Side-chain changes in a minibinder against UPF0102 protein E3J37_03805

The target was the bacterial UPF0102 protein E3J37_03805.

Target sequence: MRRRQIGEWGEAVALRHLESKGYRIRARNWRTPEGEVDIVAQDVDTIVFVEVKARTTRNFGWPEESITSAKRRRLQRVAWAYLEAHEMLDTMWRIDVIAIDRSSSGTVERLEHYVDAVDGEPGIL

Starting binder sequence: MTRRERRERHLRNAASRARQMRQLLEVYGEDPDGLDPATIRAVLRILRITARAFAEHLEKAAAE

Every structure and binding outcome described here came from computation rather than experiment.

The first variant applied Q20A/E30K to the starting design. In the binder's first helix, Gln20 had lain against target Trp93 and hydrogen-bonded to it, backbone included, while Glu30 had formed a salt bridge with target Arg73. Weaker binding was computed for the pair, and the starting design remained the current lead. The variant could not be placed reliably on the target. Alanine has no hydrogen-bonding side chain and lysine would put positive charge near an arginine, so either change could have been responsible.

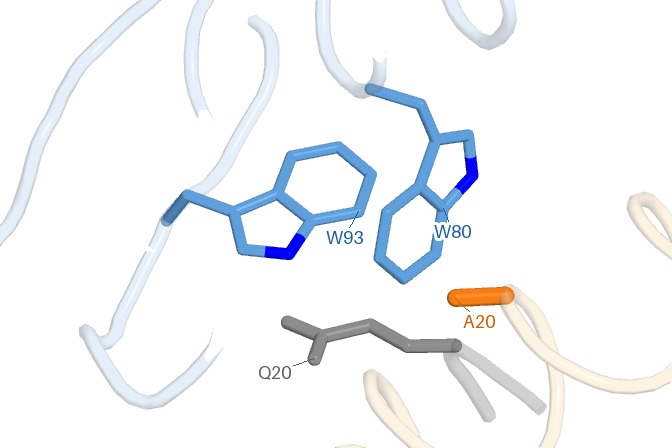
Q20A beside target Trp80 and Trp93, with the old side chain in gray, the new one in orange and target residues in blue. Throughout, dashed lines are the polar contacts of just the one model drawn; the text follows the consensus of the predictions, so the two can differ.

I46T changed a residue in the binder's second helix that had rested against target Trp80 and Leu89. The predicted result was a loss in binding relative to the current lead, and the change was dropped. No dependable bound structure emerged. Threonine is smaller and more polar than isoleucine, and probably suited this hydrophobic patch less well.

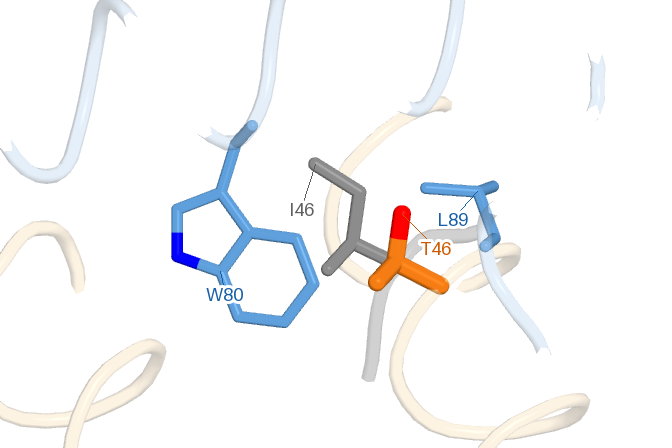
I46T with target Trp80 and Leu89.

V27I replaced a first-helix valine that had contacted target Arg73, Arg77 and Trp80. The variant showed essentially unchanged binding in the prediction, so the current lead kept valine. Ile27 preserved those contacts and also reached target Gln76, but the extra contact brought no evident benefit.

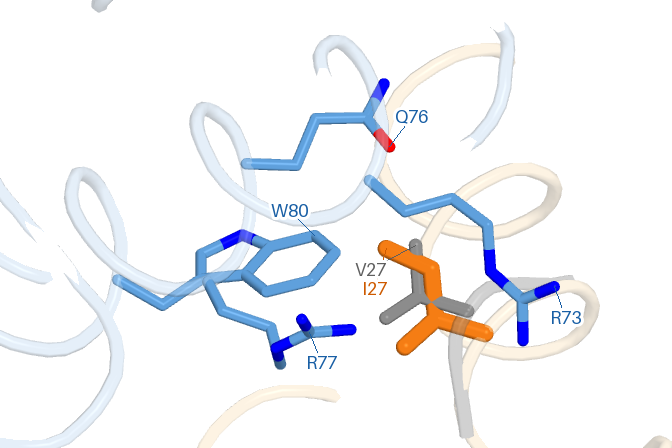
V27I among target Arg73, Gln76, Arg77 and Trp80.

R19H altered the first-helix arginine that had formed a salt bridge with target Asp116. The computation gave weaker binding, and arginine stayed. The variant's position on the target was uncertain. Histidine is shorter and mostly uncharged at neutral pH, so it likely could not maintain the pairing with aspartate.

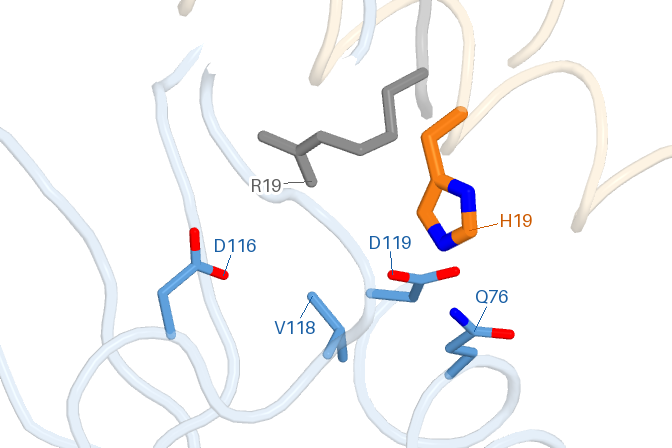
R19H near target Gln76, Asp116, Val118 and Asp119.

Y28Q removed a first-helix aromatic ring that had lain against target Arg77 and Trp80. Modelled binding fell relative to the current lead, which kept its tyrosine. No reliable arrangement of the complex was found. A tyrosine ring offers a broad face to both arginine and tryptophan, and flexible glutamine was presumably a poor substitute.

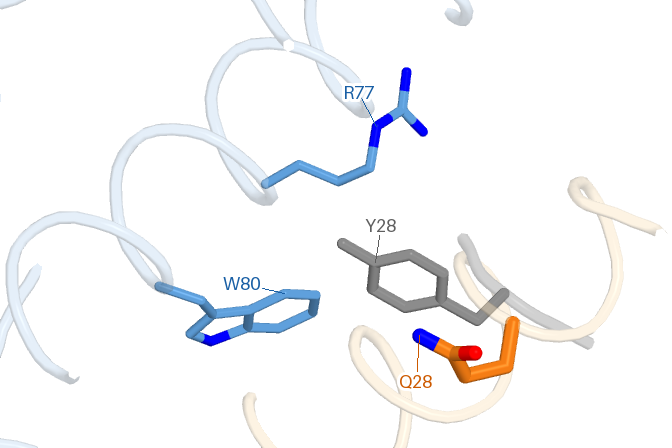
Y28Q with target Arg77 and Trp80.

I46V returned to the binder isoleucine that had contacted target Trp80 and Leu89. This variant showed poorer predicted binding and was set aside, with no trustworthy placement to inspect. Valine is hydrophobic but one carbon shorter than isoleucine. Taken with I46T, the result suggested that the position needed reach as well as nonpolar character.

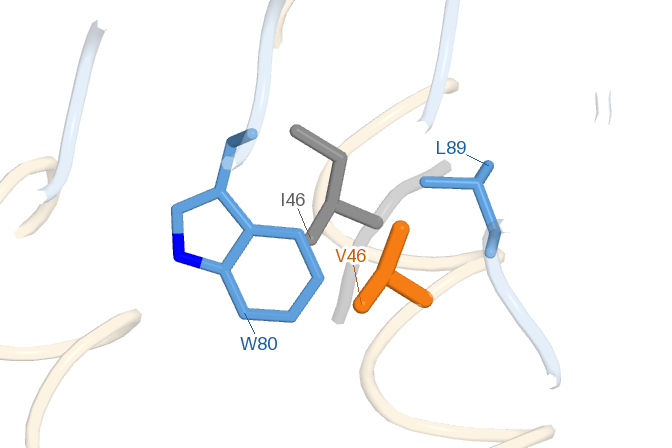
I46V beside target Trp80 and Leu89.

R17W/R19A/L24W/E26Y made several changes along the first helix. Binder Arg17 had hydrogen-bonded to the backbone of target Asp90 and Thr91 and leaned on Met92. Binder Arg19 had paired with target Asp116, Leu24 had contacted target Trp80, and Glu26 had only grazed target Arg73. Weaker binding was computed, and none of the changes was kept. The bound geometry was unresolved. Loss of the Arg19 charge would agree with R19H, and tryptophan at position 24 might have crowded Trp80, but the effects could not be separated.

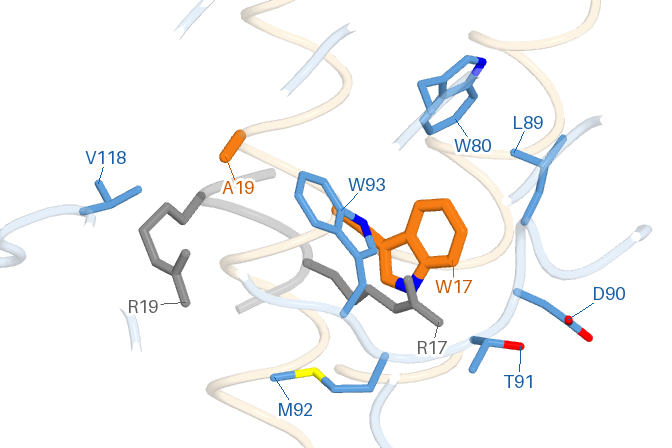
R17W and R19A with target Trp80, Leu89 through Trp93, and Val118.

A42R lengthened a second-helix residue that had made only marginal contact with target Glu84. The prediction was a gain in binding over the current lead, and the variant took its place. Arg42 lay along Glu84 and formed a salt bridge with it. The long, positive side chain apparently spanned a gap that alanine could not, reaching a carboxylate that binder Arg45 had also engaged in the starting design.

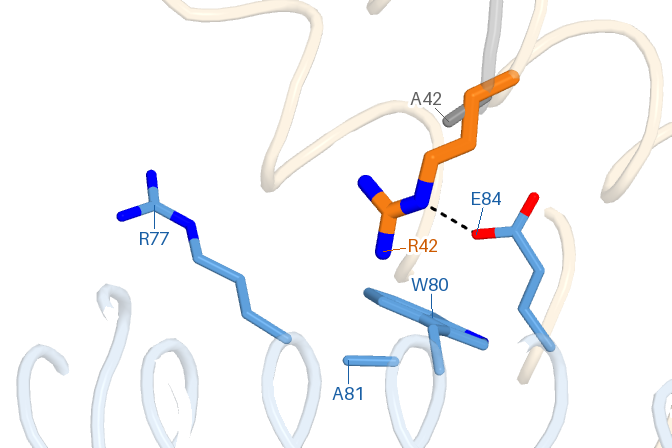
A42R near target Arg77, Trp80, Ala81 and Glu84.

N13R/S16T/V27I/I49V was built on that design. Binder Asn13 had contacted target Met92, and Ser16 had brushed target Met92 and Trp93. Binder Val27 had sat against target Arg73, Arg77 and Trp80, and Ile49, in the second helix, against target Leu89 and Asp90. The variant showed better modelled binding and became the current lead.

Arg13 kept the Met92 contact and added a salt bridge to target Asp45, while Thr16 settled against Met92. Ile27 again reached target Gln76, and Val49 kept its predecessor's partners. Elsewhere, binder Arg42 gained a salt bridge with target Glu34, and binder Gln23 lost contact with target Trp80. The new charge pairs and fuller coverage of Met92 were plausible contributors, but only V27I had been tried alone, and it had been neutral.

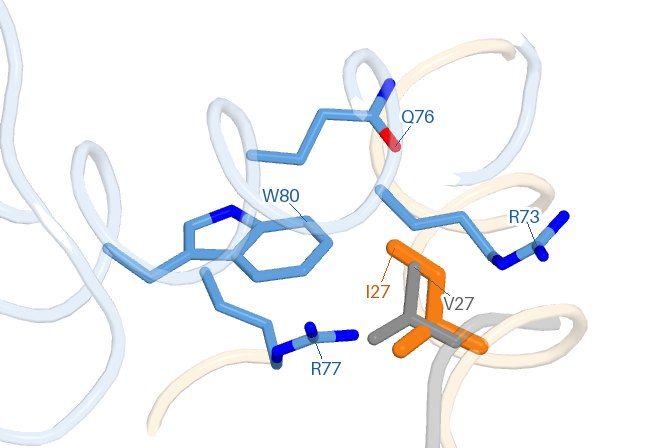
V27I with target Arg73, Gln76, Arg77 and Trp80.

A53L enlarged a second-helix alanine that had no consistent contact with the target. Computed binding was weaker, and the current lead was retained. Leu53 reached target Asp90, but binder Ile27 and Tyr28 both lost contact with target Trp80, and a salt bridge between binder Arg9 and target Asp45 disappeared. In this sequence, accommodating leucine may have shifted the binder at the expense of packing elsewhere.

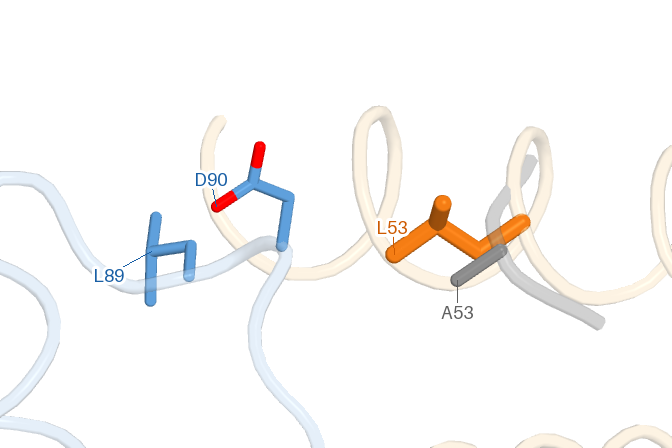
A53L beside target Leu89 and Asp90.

Q20S shortened the binder glutamine that had rested on target Trp93 and hydrogen-bonded to its backbone. The predicted result was a large loss in binding relative to the current lead, so Gln20 stayed. Ser20 only skimmed target Trp80 and Trp93, and binder Arg9 lost its pairing with target Asp45. Serine can form hydrogen bonds but was probably too short to reach the backbone of this strand, a reading also consistent with the earlier variant containing Q20A.

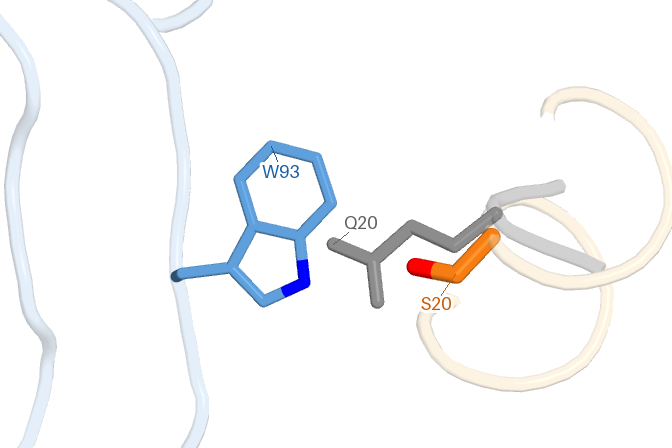
Q20S next to target Trp93.

R17L/E56R changed a residue in each helix. Binder Arg17 had hydrogen-bonded to the backbone of target Asp90 and Thr91 and touched Met92, whereas binder Glu56 had no stable target partner. The variant showed better predicted binding and was adopted as the current lead. Leu17 gave up the hydrogen bonds but stayed against Met92, and Arg56 made slight contact with Asp90. Leucine may have suited the methionine, and replacing a negative charge with a positive one near aspartate may have helped. The contacts alone did not explain the gain or assign it to either change.

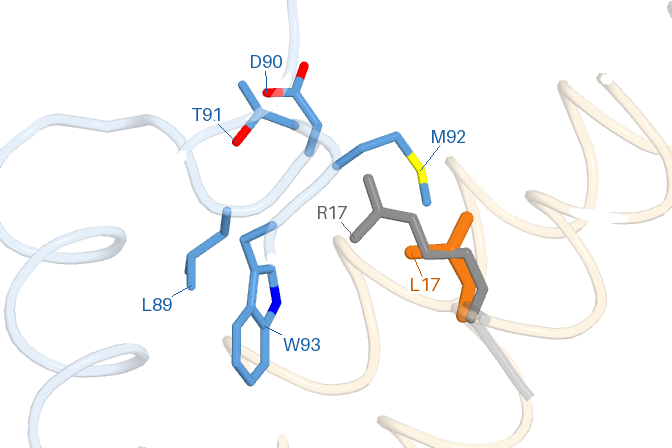
R17L with target Leu89, Asp90, Thr91, Met92 and Trp93.

I27V/R42F/I46Q/V49N came next. Binder Ile27 had contacted target Arg73, Gln76, Arg77 and Trp80, and Arg42 had formed salt bridges with target Glu34 and Glu84. Binder Ile46 had lain against target Trp80 and Leu89, and Val49 against target Leu89 and Asp90. Far weaker binding was computed, and the set was discarded. No credible docked structure resulted. Removing the Arg42 charge and placing polar amides beside Leu89 were likelier causes than the return to Val27, although none was isolated here.

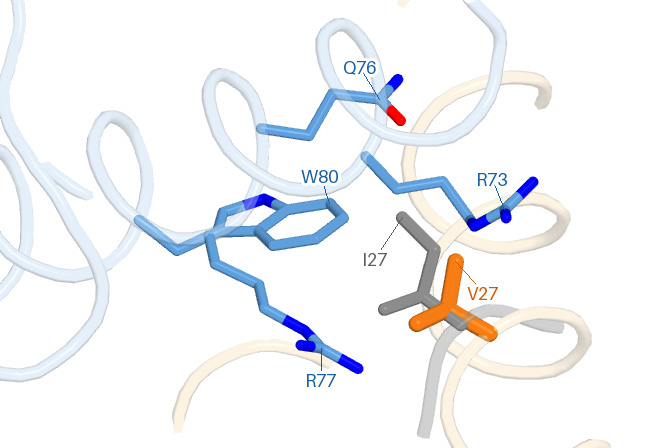
I27V, with the variant laid onto the earlier design's pose, among target Arg73, Gln76, Arg77 and Trp80.

L17E/R19Q/Q23R/T50I mainly altered the first helix. Binder Leu17 had touched target Met92, Arg19 had paired with target Asp116, and Gln23 had hydrogen-bonded to target Gln76. In the second helix, Thr50 had just reached target Leu89. Modelled binding dropped far below that of the current lead, which was kept. The new contacts could not be established. A carboxylate beside methionine and the loss of the Arg19 charge were both plausible liabilities, but the share of each change was unknown.

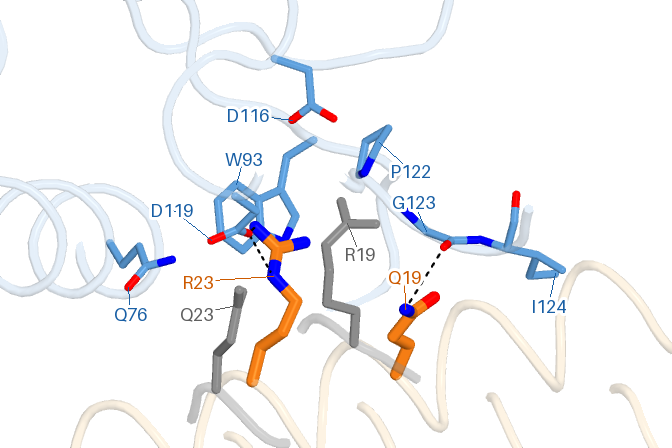
Q23R and R19Q near target residues including Gln76, Trp93, Asp116 and Asp119.

A53L was then applied to the current lead, in which binder Ala53 lightly touched target Asp90. The variant showed better computed binding and was carried forward. Leu53 rested against target Asp90 and Thr91. Binder Arg9 again lost its salt bridge with target Asp45, but this time binder Ile27 and Tyr28 held on to target Trp80. Only R17L/E56R distinguished this variant from the earlier A53L, so the effect of leucine depended on that pair. One possibility was that removing Arg17 from the Asp90 and Thr91 backbone had made room for it.

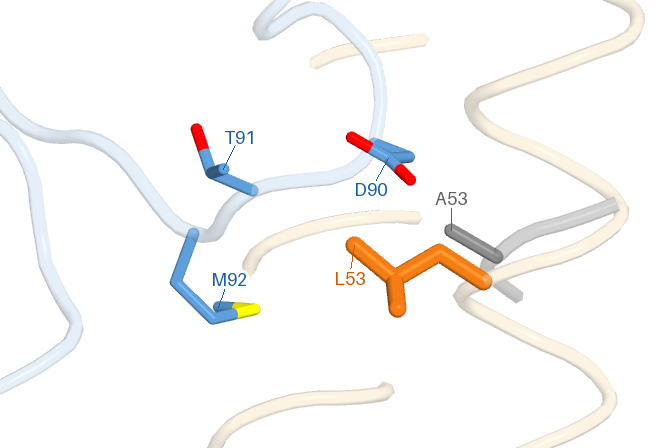
A53L with target Asp90, Thr91 and Met92.

R13N/T16S/V49I/L53A restored the starting residues at those positions. Binder Arg13 had paired with target Asp45 and, like Thr16, contacted target Met92. Binder Val49 had touched target Leu89 and Asp90, and Leu53 had touched target Asp90 and Thr91. The prediction was a large loss in binding relative to the current lead, and the reversions were not kept.

Asn13 retained Met92 but lacked the salt bridge, and Ser16 made only glancing contact with target Met92 and Trp93. Ile49 kept the same partners, Ala53 contacted only Asp90, and binder Ile46 lost a contact with target Glu84. The thinner contact along the target loop and the missing charge pair probably mattered together.

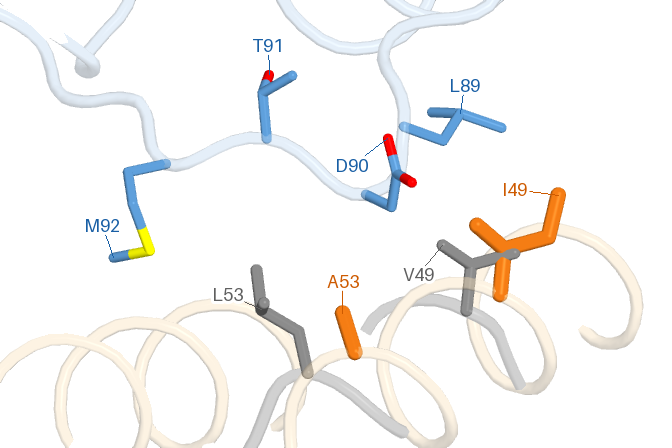
V49I and L53A along target Leu89, Asp90, Thr91 and Met92.

Y28K replaced the binder tyrosine that had lain against target Arg77 and Trp80. Weaker binding was computed, and tyrosine was retained. Lys28 made no lasting contact with the target. Its charge may have been unwelcome near Arg77, but neutral glutamine had also fared worse here, so loss of the ring was the simpler shared explanation.

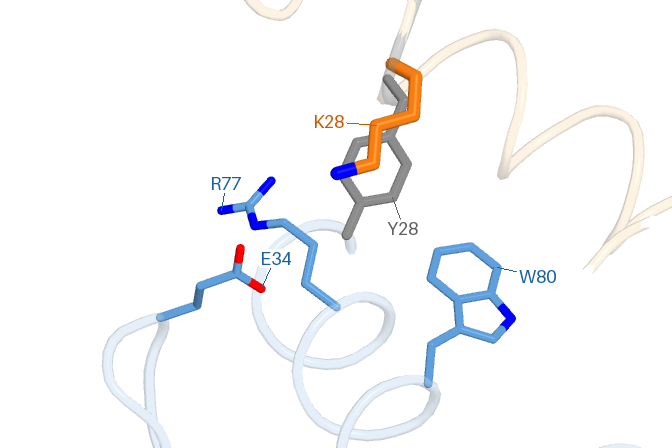
Y28K near target Glu34, Arg77 and Trp80.

L53K changed the binder leucine that had contacted target Asp90 and Thr91. Predicted binding fell sharply relative to the current lead, and leucine stayed. Lys53 touched Asp90 and hydrogen-bonded to the backbone of target Leu89 and Thr91. Binder Arg9 regained its salt bridge with target Asp45 and binder Arg45 reached target Leu89, while binder Ile46 lost contact with target Glu84. These contacts did not readily account for so large a loss. The cost of stripping water from the lysine's charge may have outweighed its hydrogen bonds.

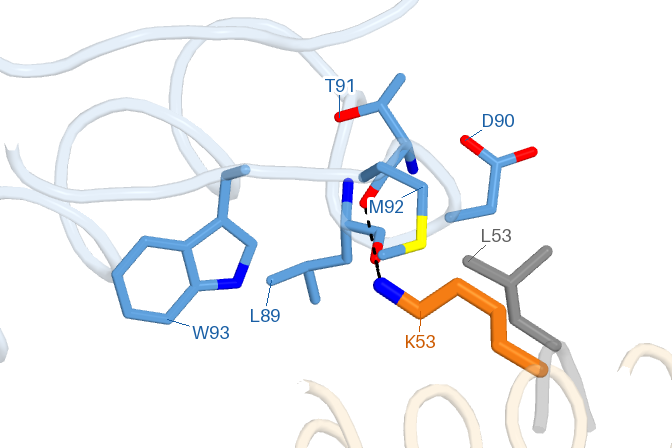
L53K with target Leu89, Asp90, Thr91, Met92 and Trp93.

The best design overall was the one produced by the second A53L variant, carrying N13R/S16T/R17L/V27I/A42R/I49V/A53L/E56R relative to the start. It was predicted to bind far better than the starting design, and its interface was modelled with confidence.

Final binder sequence: MTRRERRERHLRRAATLARQMRQLLEIYGEDPDGLDPATIRRVLRILRVTARLFARHLEKAAAE

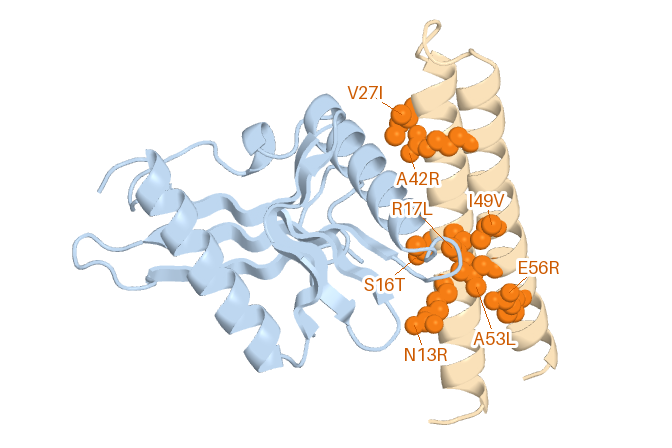
The whole final complex, with the target in pale blue, the binder in pale orange and side chains that differ from the start as orange spheres.

The predictions favored a binder that covered target Trp80 and its neighbors with nonpolar and aromatic side chains: Leu24, isoleucine or valine at 27, a tyrosine ring at 28, and the full length of Ile46, which also reached target Leu89. Along the target loop from Leu89 to Met92, they favored the combination of binder Thr16, Leu17, Val49 and Leu53, with Leu53 helping only once Leu17 and Arg56 were present.

Among polar contacts, the predictions favored binder Gln20, long enough to hydrogen-bond to the backbone of target Trp93, and arginines at 19 and 42 facing target Asp116 and Glu84. Each was supported by a single change. The final model also paired binder Arg13 with target Asp45, Arg45 with target Glu84, Glu30 with target Arg73, and Gln23 with target Gln76 and Asp119, though none of these was tested alone. The predictions argued against shortening binder positions 20 or 46, removing the ring at 28 or the charge at 19, and placing lysine at 53. Less directly, they also disfavored polar replacements for the nonpolar side chains facing target Leu89 and Met92.